The target is a helix-turn-helix transcriptional regulator, or possibly one domain of it.

Target sequence: MVNIRKLKAKLVEKDISIIELANVLGIDKSTVYRKLNKSGENFTVKDVEKISKALSLTYDDINDIFFTNVVA

The binder is a nanobody, which starts as: QVQLVETGGGLVQPGGSLRLSCTASGYSGIVLGLNWVRQAPGKGLEWLSGILVILDMIYYVDSVKGRFTISRDNAKNTLYLQMNSLQPDDTAVYFCARIEAKGETLPLRQYWGQGTQVTVSS

The site lies mostly in the target's C-terminal half. It includes Val45, Val48, Glu49, Lys53, Tyr59, Ile62 and Phe66 in helices, and Phe43, Thr44, Phe67, Val70, Val71 and Ala72 in loops. Numbering runs sequentially along each chain, without an antibody scheme, and every change is in the binder. All structures and binding outcomes here are computed predictions, not measurements. Each step is compared with the template, the best design so far.

## Step 1: G50F and I54K

In the binder's CDR2, Gly50 grazes target Tyr59, and Ile54 rests against target Glu49. With G50F and I54K, does the binder become less sticky?

Yes, it is predicted to be less sticky, and both changes are dropped. The variant has no reliable pose. Crowding at position 50 or lost nonpolar contact at 54 could be responsible, but the two cannot be separated.

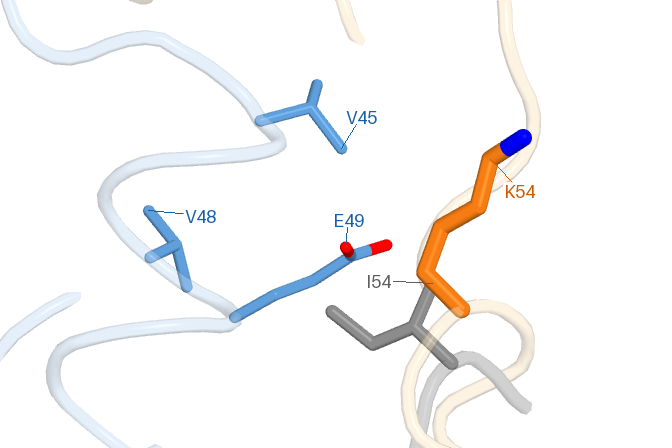
I54K beside target Val45, Val48 and Glu49, with the old side chain gray, the new one orange and target residues blue. The close-ups each come from a single predicted structure, whose polar contacts are dashed; the discussion ignores those that don't recur across predictions.

## Step 2: G50E

Would G50E alone, replacing the glycine that skims target Tyr59, make the nanobody bind any differently?

Yes, more weakly in the prediction, so Gly50 stays. No trustworthy pose emerges. Glycine has no side chain, and this spot may have no room for one, or no way to accommodate a charge.

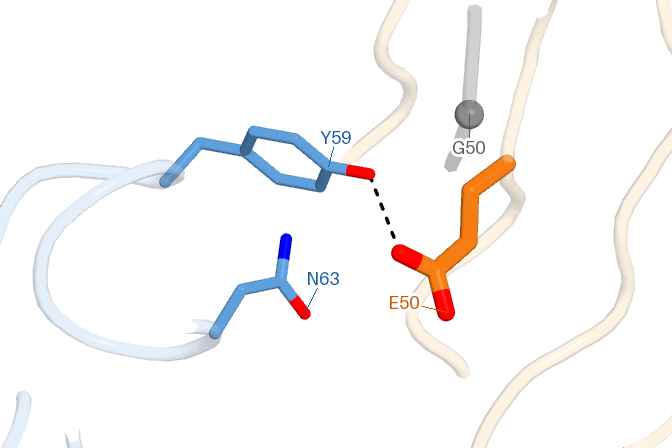
G50E near target Tyr59 and Asn63.

## Step 3: L32M

Leu32 in CDR1 lies against target Val45 and Phe67. Is the L32M variant a stronger binder?

No, it is predicted to bind about as well, and the template keeps leucine. Methionine reaches the same residues, which suggests that one flexible nonpolar chain can stand in for another here.

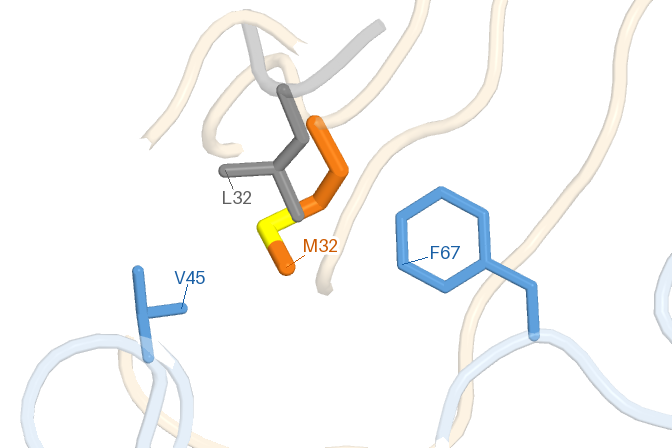
L32M with target Val45 and Phe67.

## Step 4: L32Y and G50R

Take the binder's Leu32 again, on target Val45 and Phe67, along with Gly50 at the edge of target Tyr59. Would L32Y with G50R hurt the grip?

Yes, the pair is expected to weaken binding and is set aside. The variant cannot be placed with confidence. Arginine brings bulk and charge to position 50, as glutamate does, though the tyrosine may also fit poorly.

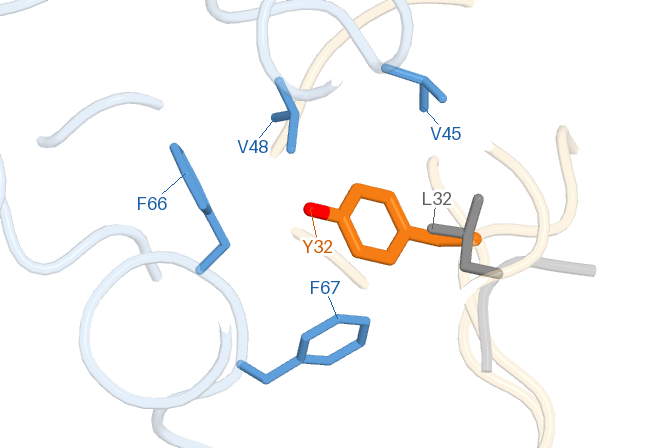
L32Y among target Val45, Val48, Phe66 and Phe67.

## Step 5: L106F

Leu106 in CDR3 makes a backbone-to-backbone hydrogen bond with target Phe43. Does L106F make the binder less sticky?

No, it is modelled as equally sticky, and leucine stays. Phenylalanine keeps the bond and meets target Val2, Phe43, Val48 and Phe66. In CDR2, Ile54 gains target Val45 and Leu55 gains target Glu49, while Met57 loses target Thr58. The nonpolar patch seems to have room for a ring, but added contacts need not mean better binding.

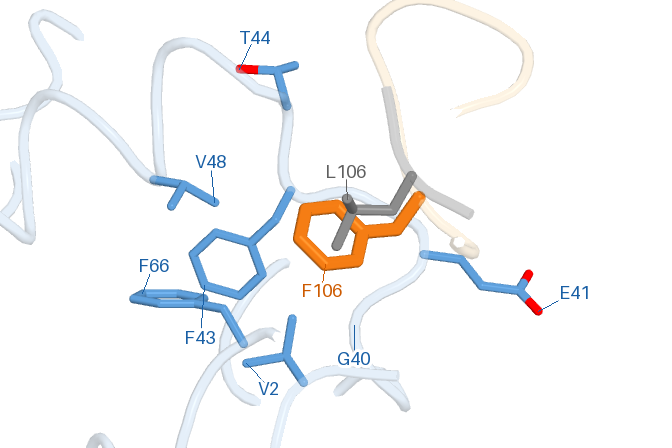
L106F with target Val2, Phe43, Val48 and Phe66.

## Step 6: I99V and L108K

In CDR3, Ile99 touches target Val70, and Leu108 touches target Phe67 and Val70. Would I99V with L108K leave binding any different?

No, predicted binding is essentially the same, and neither is kept. Val99 still meets Val70, while Lys108 turns to target Met1. The binder's Ile54, Leu55 and Leu106 gain target Val45, Glu49 and Val48 respectively, and Thr105 loses target Thr44. These gains may offset the missing leucine.

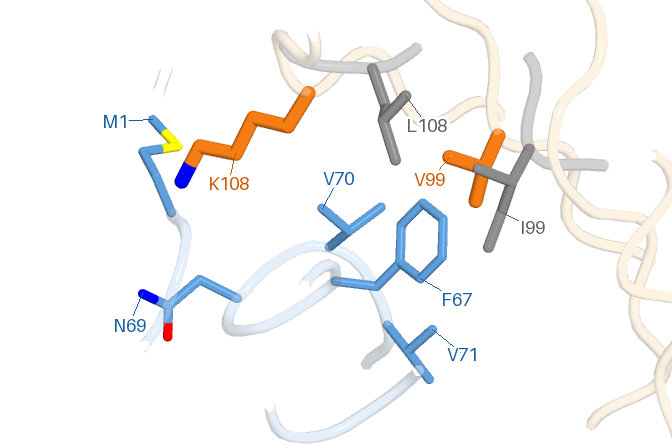
L108K and I99V near target Met1, Phe67 and Val70.

## Step 7: L52D

Leu52 in CDR2 nestles among target Tyr59, Ile62 and Phe67. Does L52D make a stronger binder?

No, a weaker one is predicted, so Leu52 remains. There is no dependable pose to inspect. The likely cost is that aspartate must shed water to enter a nonpolar cluster that offers its charge no partner.

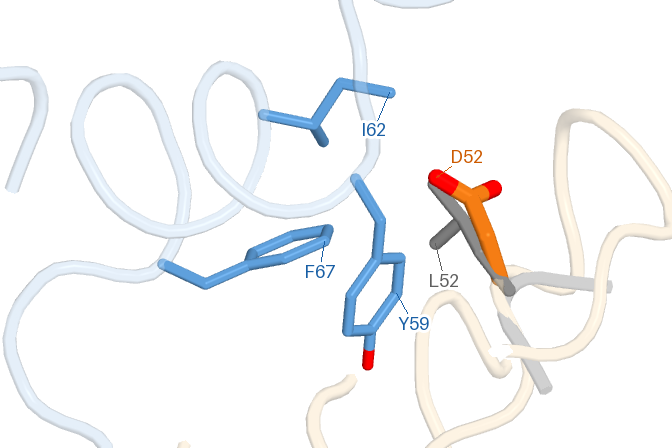
L52D among target Tyr59, Ile62 and Phe67.

## Step 8: G50Y and A101Y

The binder's Gly50 only brushes target Tyr59, as Ala101 in CDR3 does target Val45. Would G50Y with A101Y hurt the grip?

Yes, computed binding weakens, and the template stands. The pose is too uncertain to interpret. Every replacement of Gly50 has now come with a loss, suggesting tight space, although only G50E tests that position alone.

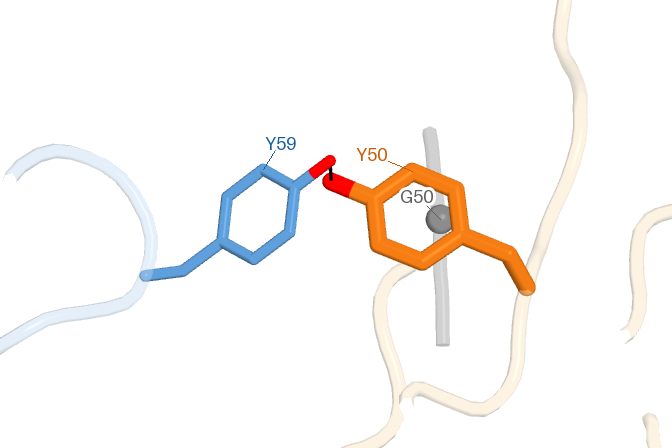
G50Y next to target Tyr59.

## Step 9: Y59L

Both chains have a Tyr59, and the binder's, in CDR2, leans on the target's. With Y59L, does the binder become less sticky?

Yes, less sticky by prediction, so the change is dropped. Leucine may fit the target's ring less well, but without a reliable pose the contacts cannot tell us why.

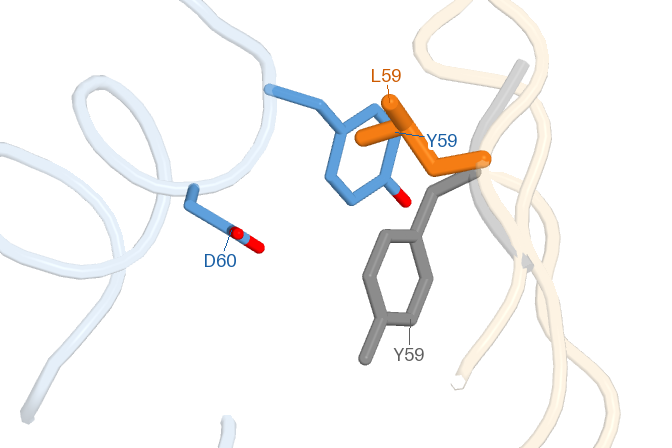
Y59L laid onto the earlier design's pose, near target Tyr59 and Asp60.

## Step 10: G33I and P107N

Neither Gly33 in CDR1 nor Pro107 in CDR3 has a consistent contact with the target. Would G33I with P107N make the nanobody bind any differently?

Yes, it is predicted to bind more strongly, and this becomes the template. Ile33 reaches target Phe67, while Asn107 finds no regular partner. The binder's Ile54 gains target Val45, Leu106 gains target Thr44 and Val45, and Thr105 loses its hold on Thr44. Covering Phe67 is a plausible benefit, but removing proline may also let CDR3 settle differently, so neither change takes sole credit.

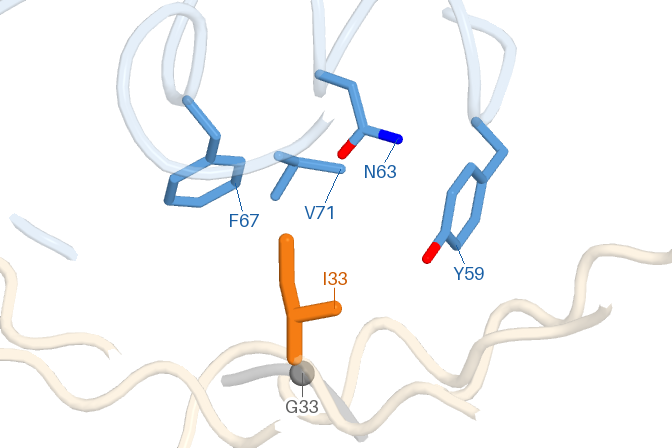
G33I with target Tyr59, Asn63, Phe67 and Val71.

## Step 11: T105A

Thr105 in CDR3 now lightly brushes target Glu41, Phe43, Thr44 and Val45. Is the T105A variant a stronger binder?

No, it binds about as well in the model, and threonine stays. Alanine only grazes Phe43, so the threonine's glancing contacts probably contribute little.

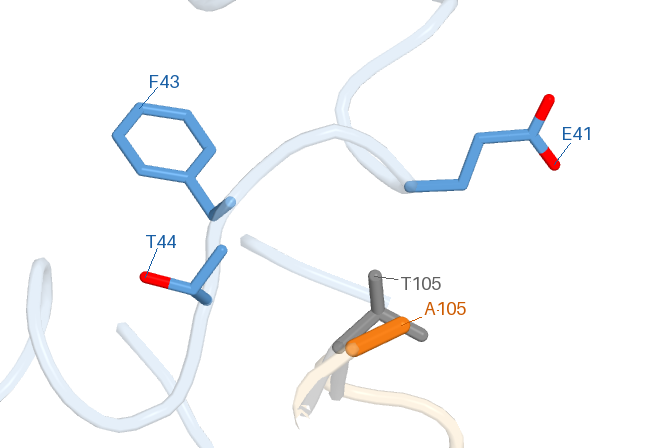
T105A near target Glu41, Phe43 and Thr44.

## Step 12: Q110Y

Gln110 in CDR3 lies against target Val70 and hydrogen-bonds to its backbone. Would Q110Y hurt the grip?

No, binding is expected to hold steady, and the template is unchanged. Tyrosine keeps the Val70 contact without the bond. Its broad ring may compensate, or the bond may be worth little in competition with water.

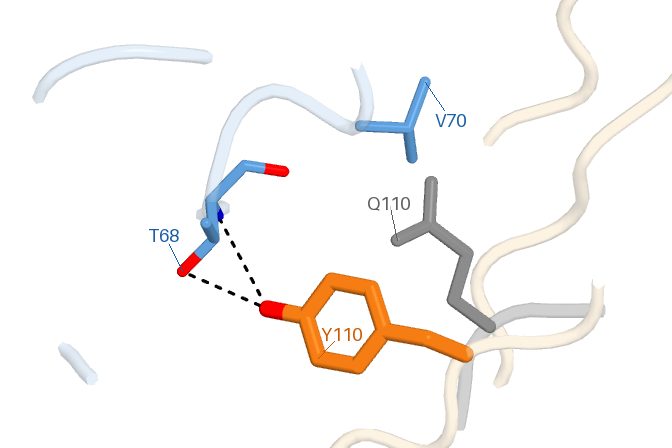
Q110Y beside target Thr68 and Val70.

## Step 13: Y59F and I99V

The binder's Tyr59 rests on target Tyr59, and its Ile99 on target Val70. With Y59F and I99V, which remove a hydroxyl and a methyl group, does the binder become less sticky?

Yes, it is computed to be less sticky, and neither is kept. Both residues retain their partners, but binder Met57 loses target Ile62, and Leu106 loses its backbone bond to target Phe43. Small trims may shift how the whole binder sits. The even result with I99V in step 6 does not clear it, since both the template and the accompanying change differ.

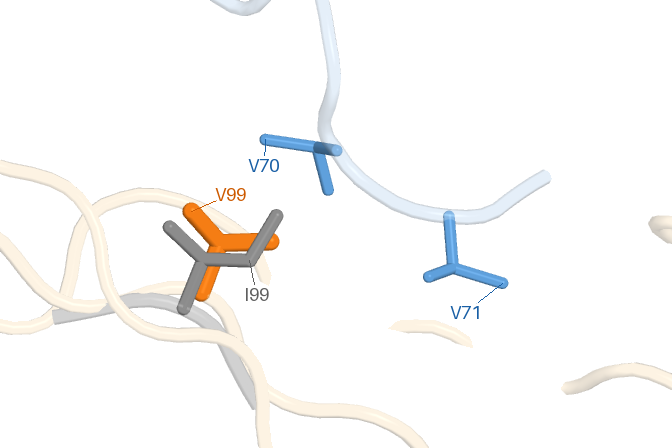
I99V with target Val70 and Val71.

## Step 14: L106V

In this template, binder Leu106 bonds to the backbone of target Phe43 and contacts Phe43, Thr44, Val45, Val48 and Phe66. Would L106V leave binding any different?

Yes, predicted binding is weaker, so leucine stays. Valine keeps the bond and the Phe43 and Thr44 contacts but loses the rest, while binder Thr105 picks up target Asn42. Valine is probably too short to reach across the nonpolar patch.

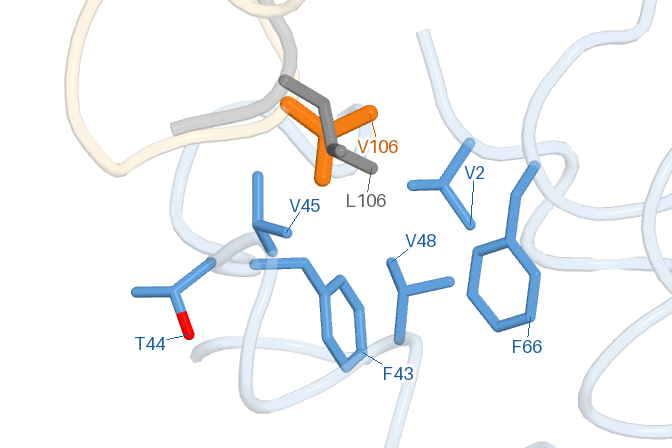
L106V among target Phe43, Thr44, Val45, Val48 and Phe66.

## Step 15: L32I and L106M

Binder Leu32 covers target Val45 and Phe67, while Leu106 holds the Phe43 backbone and the patch just described. Do L32I and L106M make a stronger binder?

No, modelled binding is about the same, and the template keeps both leucines. Ile32 has the same partners. Met106 loses Phe43, bond included, but touches target Thr44, Val45, Val48, Phe66 and Phe67, and binder Ile54 loses target Val48. Taken with phenylalanine and valine, this suggests that reach matters more than exact shape at 106.

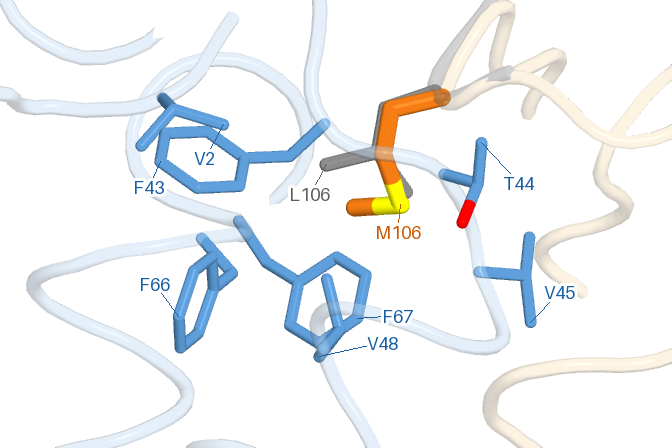
L106M with target Phe43, Val45, Val48, Phe66 and Phe67.

## Step 16: I99L

The binder's Ile99 sits against target Val70. Would I99L, which moves a branch without changing size, hurt the grip?

No, it is predicted to improve it, and Leu99 joins the template. Leucine settles against target Phe67. Branching farther from the backbone probably places its nonpolar tip better against that ring.

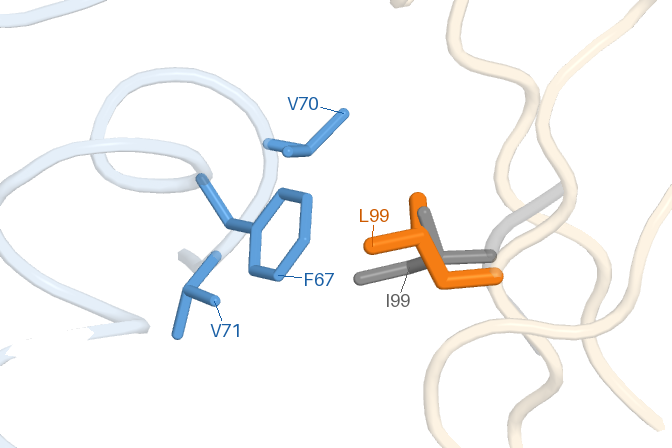
I99L near target Phe67, Val70 and Val71.

## Step 17: L34M and Y59V

Leu34 in CDR1 has no lasting target contact, and binder Tyr59 still leans on target Tyr59. With L34M and Y59V, does the binder become less sticky?

No, it is predicted to become stickier, and both changes enter the template. Met34 has no regular target partner either. Val59 keeps target Tyr59, which the binder's framework Trp47 now touches too, while Met57 loses target Thr58. Compact valine may let Trp47 approach in a way that leucine and phenylalanine do not, but an indirect effect of Met34 is also possible.

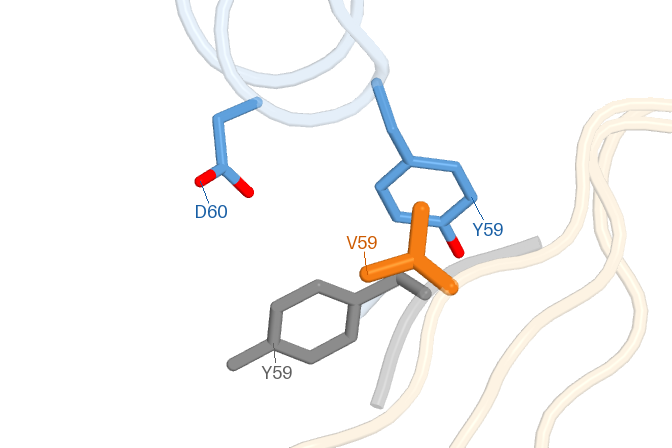
Y59V beside target Tyr59 and Asp60.

## Step 18: L108G

Leu108 in CDR3 lies on target Phe67. Would L108G make the nanobody bind any differently?

Yes, far more weakly in the prediction, so Leu108 stays. Glycine holds no stable target contact, and binder Ile30 loses target Val45, although Gln110 gains target Val70. Removing the side chain probably leaves a gap and loosens the loop. The lysine tolerated in step 6, on an earlier template, at least retains a long side chain and a less flexible backbone.

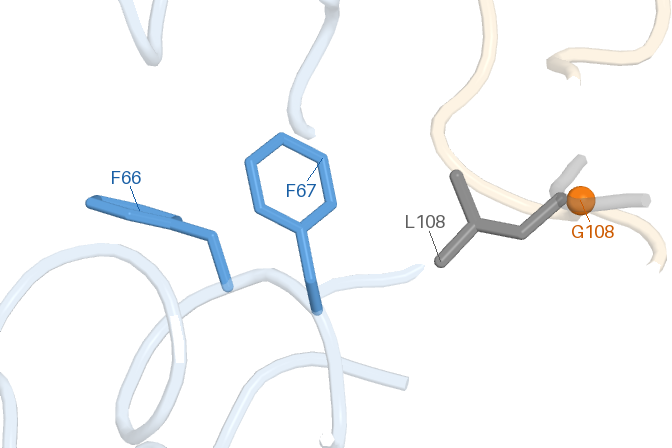
L108G with target Phe66 and Phe67.

## Step 19: N35Q and M57N

Asn35 in CDR1 hydrogen-bonds to target Tyr59 and touches target Ala72, while Met57 in CDR2 lies across target Tyr59 and Ile62. Would N35Q with M57N hurt the grip?

Yes, binding is expected to weaken, and both are dropped. Gln35 merely skims target Tyr59 and Val71, and Asn57 hardly reaches that tyrosine. Binder Leu52 also loses target Phe67, and Ile54 loses target Val45. The longer amide may misplace the hydrogen bond, and the short, polar asparagine may leave nonpolar surface uncovered. Either could explain the loss.

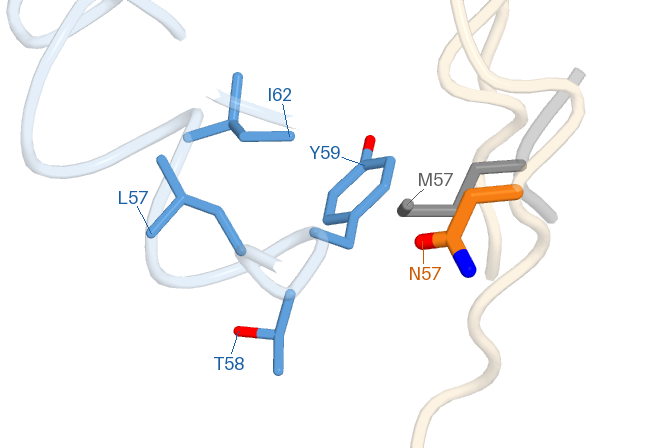
M57N near target Leu57, Thr58, Tyr59 and Ile62.

## What this target wants

The best design is the template from step 17, carrying G33I, L34M, Y59V, I99L and P107N. It is predicted to bind far better than the starting nanobody, with moderate confidence in the modelled interface.

Final sequence: QVQLVETGGGLVQPGGSLRLSCTASGYSGIVLIMNWVRQAPGKGLEWLSGILVILDMIVYVDSVKGRFTISRDNAKNTLYLQMNSLQPDDTAVYFCARLEAKGETLNLRQYWGQGTQVTVSS

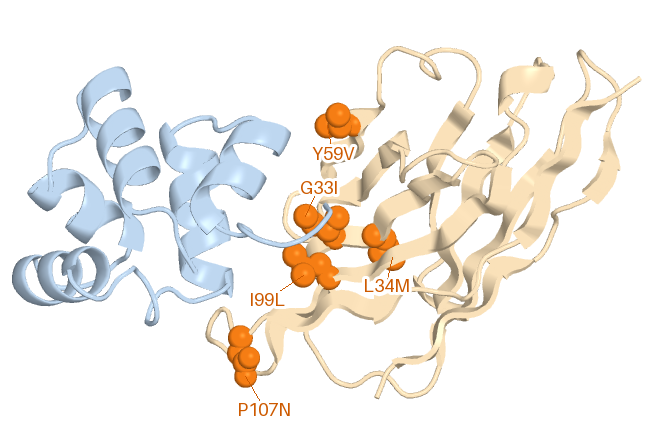
The whole final complex, with the target pale blue, the binder pale orange and side chains that differ from the start as orange spheres.

The predictions favor surrounding target Phe67 with aliphatic side chains, here the binder's Leu32, Ile33, Leu52, Leu99 and Leu108. Leucine is preferred to isoleucine at 99, the only gain traced to a single change, whereas position 32 appears to accept leucine, methionine or isoleucine.

Around target Tyr59, they favor a hydrogen bond from binder Asn35 and nonpolar cover from Trp47, Leu52, Met57 and Val59, though the support for Asn35, Met57 and Val59 comes from paired changes. By target Phe43, Val48 and Phe66, they favor a nonpolar residue at binder position 106 with at least leucine's reach. In the final design, CDR3 also pairs backbones with the target, Glu104 with target Val45 and Leu106 with target Phe43. Binder positions 105 and 110 seem more forgiving.

The predictions argue against bulk or charge in place of the binder's Gly50, an acidic residue at 52, leucine at 59, a shortened side chain at 106 and, most strongly, glycine at 108.